# Mutating a nanobody against Vibrio TilS

The target was tRNA lysidine(34) synthetase TilS from Vibrio, possibly a single domain of it.

Target sequence: RAIQTDTALLLPEQLGELTLSTNSEQATIAMPPHPELLRVTFNPEGLSAHPTTRNHSRKLKKLFQEYNVPSWLRRQIPILMYQDQVVAVGDLFVDQAFSGQDCELIWRKSL

Starting nanobody, numbered sequentially like the target: DVQLQESGGGSVQAGGSLTLSCTASGLDYRHYNNGWYRQAPGKERELIATILRLGITFYKDSVQGRFIITRDNTGDNTKSTVTLQMNRLKPEDTAVYYCNTLNTRTLENTWGQGTRVTVSS

Structure prediction before any mutation:
Amino acid sequence: RAIQTDTALLLPEQLGELTLSTNSEQATIAMPPHPELLRVTFNPEGLSAHPTTRNHSRKLKKLFQEYNVPSWLRRQIPILMYQDQVVAVGDLFVDQAFSGQDCELIWRKSL
Amino acid sequence: DVQLQESGGGSVQAGGSLTLSCTASGLDYRHYNNGWYRQAPGKERELIATILRLGITFYKDSVQGRFIITRDNTGDNTKSTVTLQMNRLKPEDTAVYYCNTLNTRTLENTWGQGTRVTVSS
Repeated sequence: RAIQTDTALLLPEQLGELTLSTNSEQATIAMPPHPELLRVTFNPEGLSAHPTTRNHSRKLKKLFQEYNVPSWLRRQIPILMYQDQVVAVGDLFVDQAFSGQDCELIWRKSL
Repeated sequence: DVQLQESGGGSVQAGGSLTLSCTASGLDYRHYNNGWYRQAPGKERELIATILRLGITFYKDSVQGRFIITRDNTGDNTKSTVTLQMNRLKPEDTAVYYCNTLNTRTLENTWGQGTRVTVSS
């Protein structure tokens, strides 16, 4: 699914909405060179990431285990992608390669 | 270090309700995910309800609609009380229930000692 800055993306199955905000003092993400290539997926299979809190890259399956995310929850967490690279995973972490101060990924569930 | 104090377990008839409580101290809630796990005899410990650091909640299908996790952060962000309201309890909910905190910056887990819940038919 495509995502645009400062526009809420409604997520399926009561998962709420996702906004890539550029007006945040709590920004954690560096905007990539081609923001139009940003996509949201819920499929973690085969993906790897390097959280800013870790010393090296790991498969998302292992990262989910470390963040206490069981198998039944893993497909409910939105993953921000830039081409084949993980940018951020829900509110769990930001990938080190995309760490910066340009924007914040905000995930809100409906009332 | 994070300290956890669990309470609220016991015995109840099927259809009844119980409230489990877990008070965590020594943490800044903005960096912690919380969860309730349970372990029935002969089974592995399983996550049944979670509340992530920014307040998003998820439930395992077996408890969805019957259990409610909430978190109350009081004071200067150094205390958090996580509650599991369990309604319409069934005999299959019989287990030892554990609260858990995960520091999302260090990925360190803290576990409560467990509280037993018995649901009789």

All structures and binding effects described here came from calculation rather than experiment.

## L52Y

L52Y left predicted binding about unchanged. In the binder's CDR2, leucine had rested against target D91. Tyrosine also reached V69 and L92, and the neighboring backbone gained hydrogen bonds to D91. Lost contacts with target W72 and L15 may have offset this, and the starting design was kept.

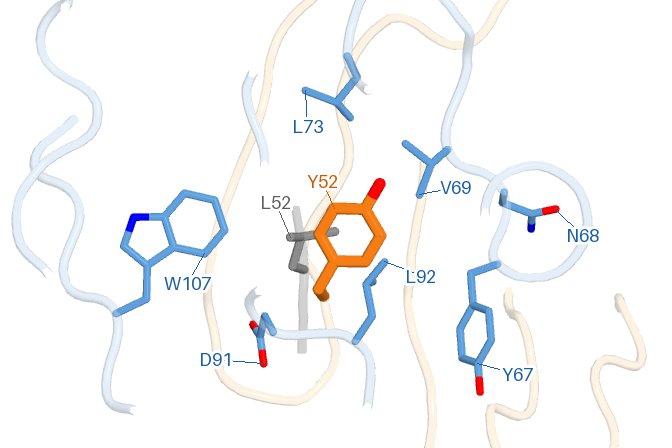
L52Y near target V69, D91 and L92, with the old side chain gray, the new one orange and target residues blue. Here and below, any dashes link polar atoms that lie close in one sampled model; the text goes by what most predictions agree on, which may be fewer bonds.

## R53F + Y59R + L102F

The calculation strongly disfavored R53F + Y59R + L102F, and no reliable complex emerged. Binder R53 had hydrogen-bonded to the backbone of target D91, which a phenylalanine side chain cannot do. Binder Y59 had only grazed target W72, while L102 in CDR3 had lain against target Y67 and N68.

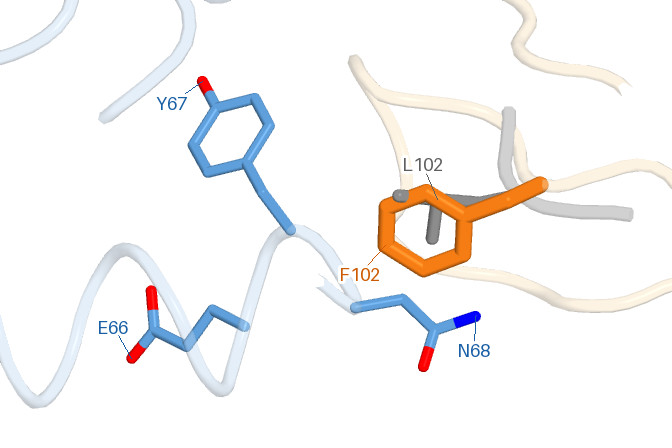
L102F beside target E66, Y67 and N68.

## I56G + N100D + L107Q

Predicted binding fell sharply with I56G + N100D + L107Q, leaving the binder's placement uncertain. Glycine removed a side chain that had touched target W107 and K109. Aspartate put a charge where binder N100 had hydrogen-bonded to target N68, and polar glutamine replaced a leucine lying against target R54, E66 and Y67.

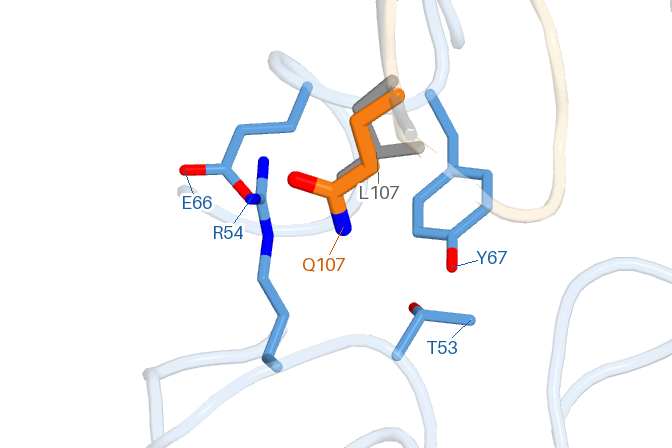
L107Q, overlaid on the earlier pose, near target R54, E66 and Y67.

## I56E + F58V + L102S

I56E + F58V + L102S was heavily disfavored, again without a dependable model. Binder F58 had nestled among target L15, L73, Q76 and W107. Shrinking it while making binder positions 56 and 102 polar probably sacrificed too much nonpolar contact.

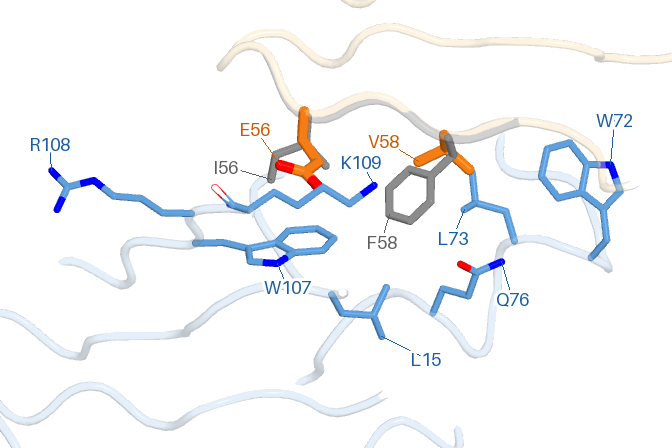
F58V and I56E, overlaid on the earlier pose, near target L15, L73, Q76 and W107.

## L54R

L54R greatly improved predicted binding and became the best design so far. The CDR2 leucine had hardly reached target D91, whereas the longer, positively charged arginine formed a salt bridge with target E104. That pairing was the likely source of the gain.

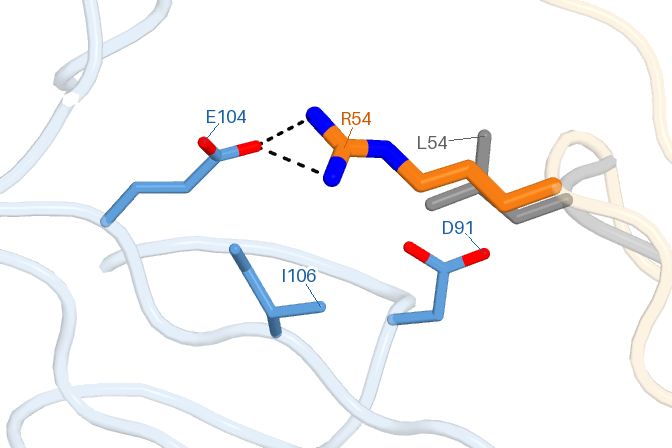
L54R with target D91, E104 and I106.

## F58I

On the L54R design, F58I greatly reduced predicted binding. The binder's ring had contacted target L73, Q76, W107 and K109. Smaller isoleucine may have filled this space poorly in these surroundings, but the modelled complex was too uncertain to tell.

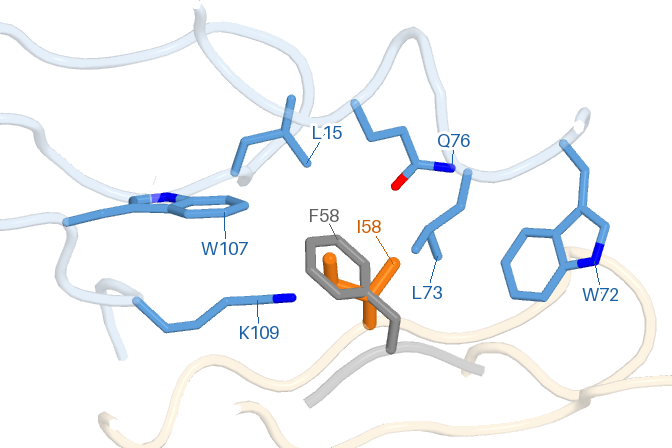
F58I among target L73, Q76, W107 and K109.

## R53K + F58V + N109D

R53K + F58V + N109D was strongly disfavored and gave no trustworthy arrangement. Besides shrinking binder F58, it altered the binder's hydrogen-bonding side chains at R53, facing the target D91 backbone, and N109, facing target N68. Lysine keeps arginine's charge but not its geometry, and aspartate lacks asparagine's donor group.

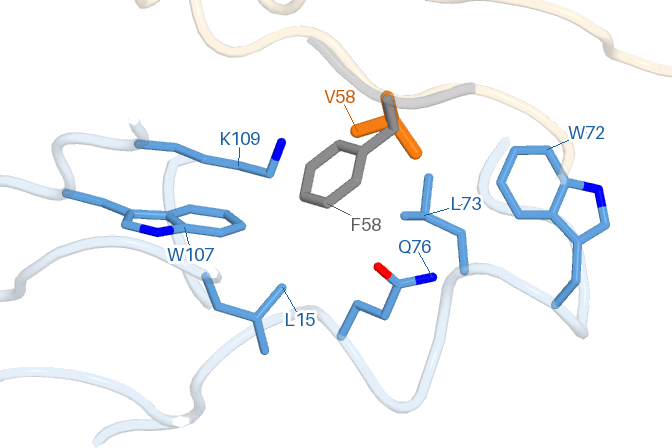
F58V, overlaid on the earlier pose, near target L73, Q76 and W107.

## I56T + F58M + R105L

Predicted binding was reduced by I56T + F58M + R105L. Binder T56 gained a hydrogen bond to target D91 but left K109, and binder M58 no longer reached target Q76. Binder L105 settled against target T53, with a backbone hydrogen bond to target R54. These additions apparently did not repay the losses, which included hydrogen bonds from binder R53 and T57.

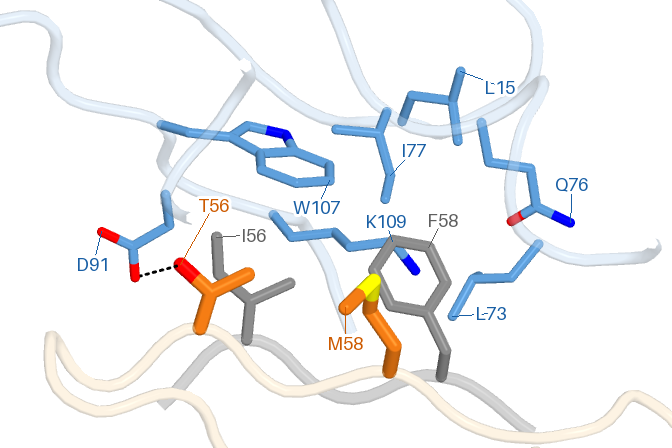
F58M and I56T near target L73, Q76, D91 and W107.

## R53T + R54G + L102F

With R53T + R54G + L102F, predicted binding dropped steeply and no convincing complex was found. The mutant removed both binder arginines that had held target E104 and the D91 backbone, a plausible cause. The effect of the larger ring at binder position 102 could not be separated out.

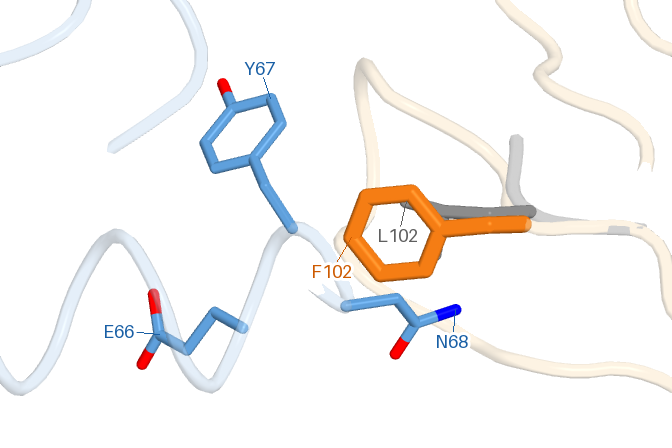
L102F, overlaid on the earlier pose, beside target Y67 and N68.

## N33I + L52F

The calculation favored N33I + L52F, making it the best design so far. Binder position 33, in CDR1, stayed at the fringe of the interface. Binder F52 kept leucine's contact with target D91 and added L73, I77 and W107, while the surrounding loop gained a backbone hydrogen bond to D91 but lost one to target K109. Filling this hydrophobic patch probably helped, though neither mutation was tested alone.

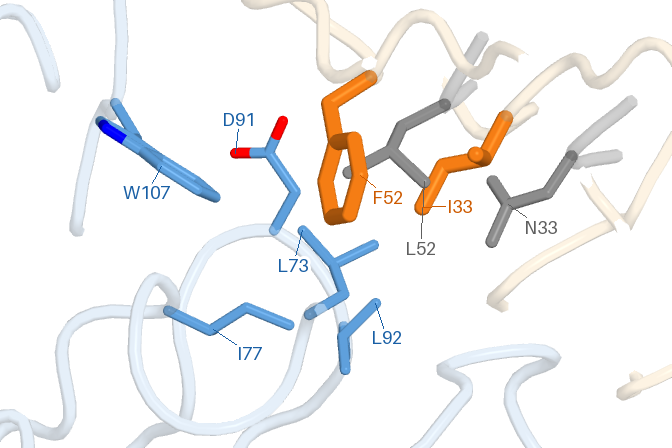
L52F and N33I near target L73, I77, D91, L92 and W107.

## H31Y + I56V

H31Y + I56V made no real difference to predicted binding and was not kept. Either residue at binder position 31 merely brushed target Q26, and valine preserved isoleucine's contacts with target W107, R108 and K109.

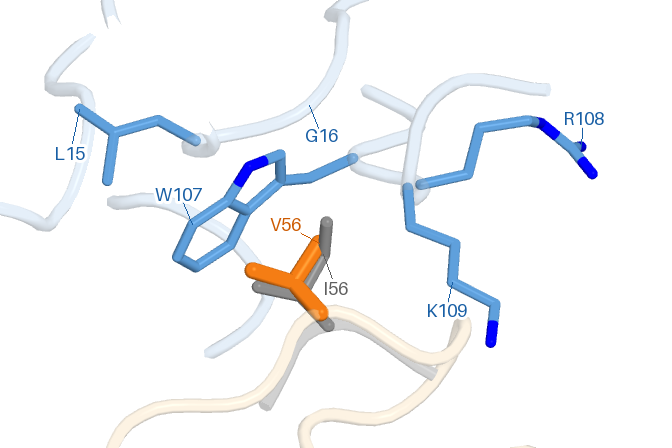
I56V against target W107, R108 and K109.

## R54F + Y59W + L107W

R54F + Y59W + L107W greatly reduced predicted binding. Binder F54 lay along target I106, W107 and R108 but could not keep the E104 salt bridge. Binder W59 remained peripheral, and the binder's new W107 shifted toward target L92 and F93. Binder R53 and N100 also lost hydrogen bonds, suggesting that aromatic bulk was a poor trade for these polar links.

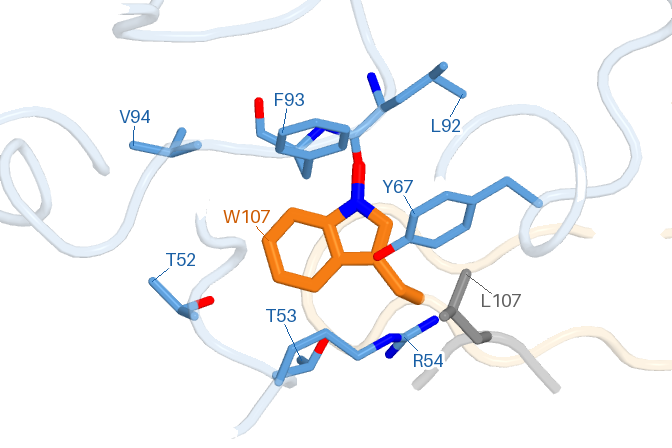
L107W near target T53, Y67, L92 and F93.

## T104V

Predicted binding was essentially unchanged by T104V, which was set aside. This CDR3 threonine had skimmed target T53, Y67, D91 and L92. Similarly sized valine leaned on Y67, to no evident benefit.

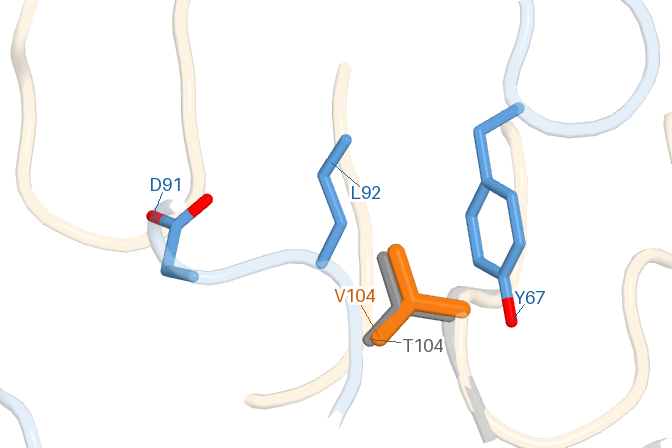
T104V near target Y67, D91 and L92.

## R53G + L107I

R53G + L107I was disfavored by the calculation. Binder I107 retained leucine's contacts with target R54, E66 and Y67. Glycine kept the backbone hydrogen bond to target D91 but lost arginine's side-chain bond and packing there, making it the likelier cause.

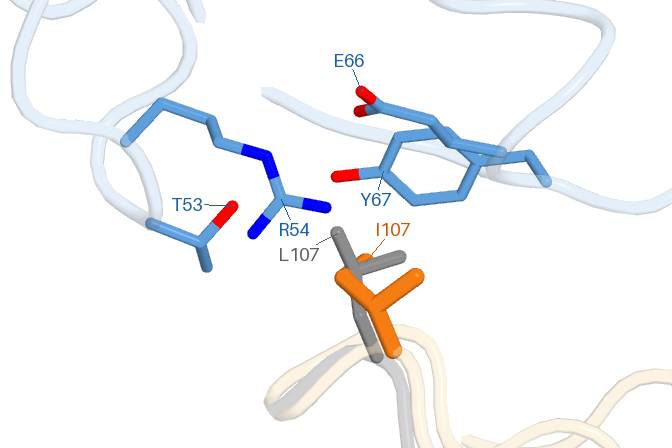
L107I beside target R54, E66 and Y67.

## R105L

R105L had little effect on predicted binding and was not adopted. Arginine and leucine alike only grazed target T53, so charge at this CDR3 position seemed unimportant.

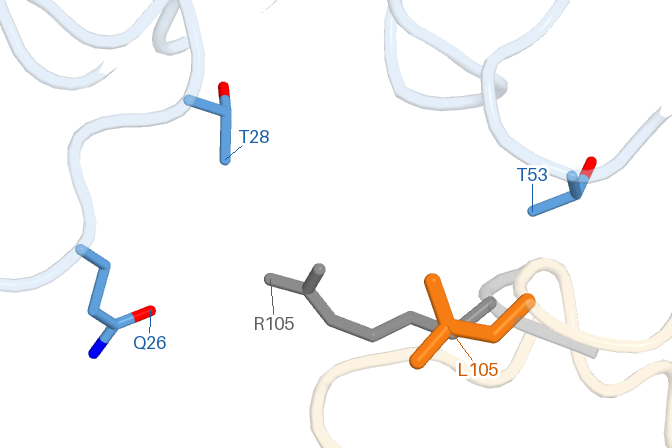
R105L near target T53.

## N34T + F58I + T104V

N34T + F58I + T104V improved predicted binding and became the best design so far. Binder position 34 made no lasting target contact, position 104 stayed marginal, and I58 touched the same target residues as phenylalanine: L15, L73, Q76 and W107. Binder framework residue L47 gained a backbone hydrogen bond to target W72, while binder L107 left target E66.

These contacts did not clearly explain the gain. F58I had been strongly disfavored before N33I + L52F, and T104V alone had been neutral, so their effects probably depended on the surrounding residues.

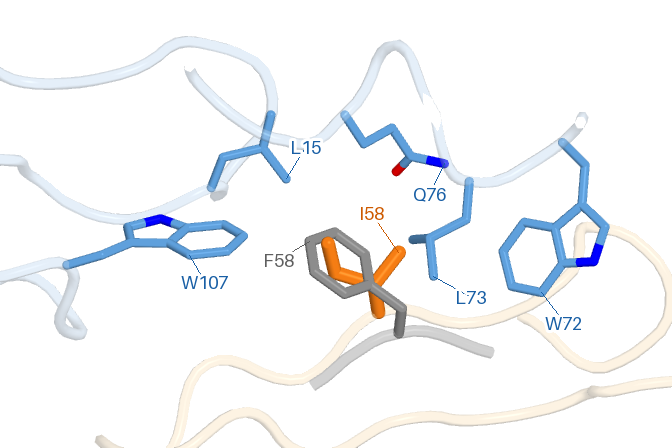
F58I among target L15, L73, Q76 and W107.

## F52Y

F52Y reduced predicted binding. Tyrosine still touched target I77, D91, L92 and W107 but lost L73, and binder L47 lost its hydrogen bond to target W72. The added hydroxyl may have suited this nonpolar patch poorly, consistent with tyrosine's earlier failure to improve on leucine.

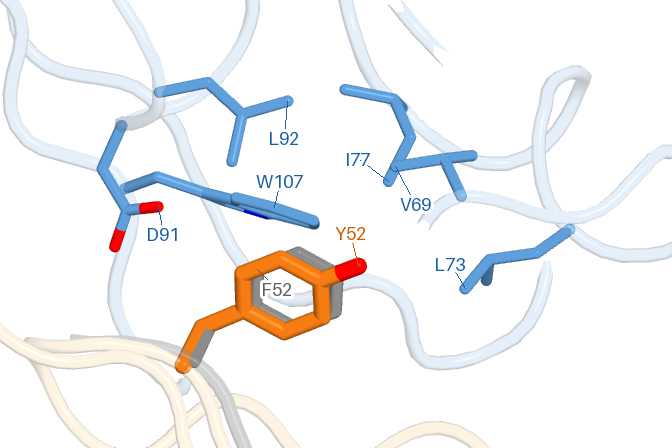
F52Y among target L73, I77, D91, L92 and W107.

## R53Y + L107M

The calculation strongly disfavored R53Y + L107M. Binder Y53 stayed against target D91 but lacked arginine's side-chain hydrogen bond. Methionine extended leucine's contact with target Y67 to target R54 and E66, yet binder L47 and N100 lost their hydrogen bonds. Broader packing apparently could not compensate.

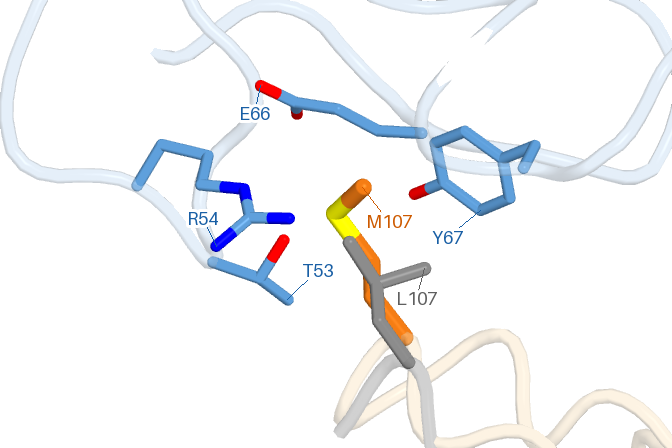
L107M beside target R54, E66 and Y67.

## I56V

I56V alone left predicted binding about the same and was not retained. Valine kept target W107 and R108 but stopped short of K109, whose backbone instead hydrogen-bonded to that of binder R54.

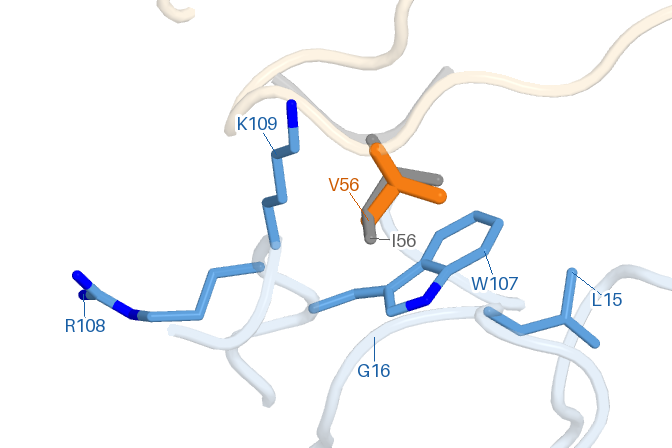
I56V near target W107, R108 and K109.

## The resulting design

The best design overall carried N33I, N34T, L52F, L54R, F58I and T104V. Its predicted binding was far better than at the start, and its interface was modelled with confidence.

Final sequence: DVQLQESGGGSVQAGGSLTLSCTASGLDYRHYITGWYRQAPGKERELIATIFRRGITIYKDSVQGRFIITRDNTGDNTKSTVTLQMNRLKPEDTAVYYCNTLNVRTLENTWGQGTRVTVSS

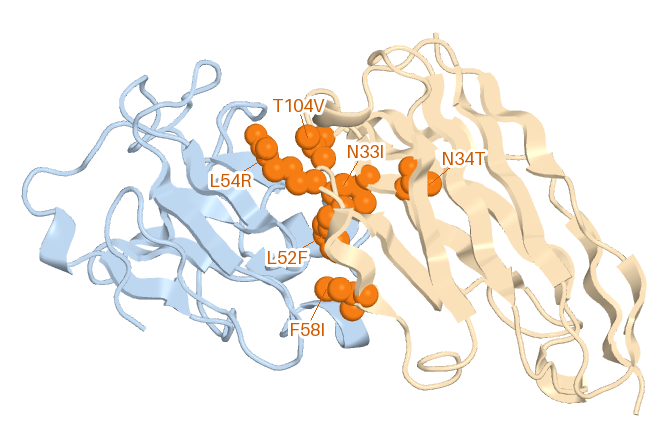
The final complex, with the target pale blue, the binder pale orange and side chains that differ from the start as orange spheres.

## What this target wants from a binder

The predictions favored a CDR2 that combined polar anchors with hydrophobic packing. Arginine at binder position 54, paired with target E104, gave the clearest single gain. Binder R53 held the target D91 backbone, and every mutant replacing it was disfavored, though all carried other mutations too.

Beside these, the calculation favored phenylalanine over tyrosine at binder position 52, against target L73, I77 and W107. Isoleucine or valine suited binder position 56, along the target's W107 strand. Binder position 58 favored a hydrophobic side chain, with isoleucine succeeding only alongside other changes.

The favored designs also kept binder L47 and K60 against target W72, binder L102 and L107 against target Y67, and binder N100 and N109 hydrogen-bonded to target N68, although none of these was tested alone. Peripheral binder positions 31 and 105 offered little. Overall, the predictions argued against trading the arginines for extra bulk, making several packing residues smaller or polar at once, and assuming that a mutation would behave alike in every design.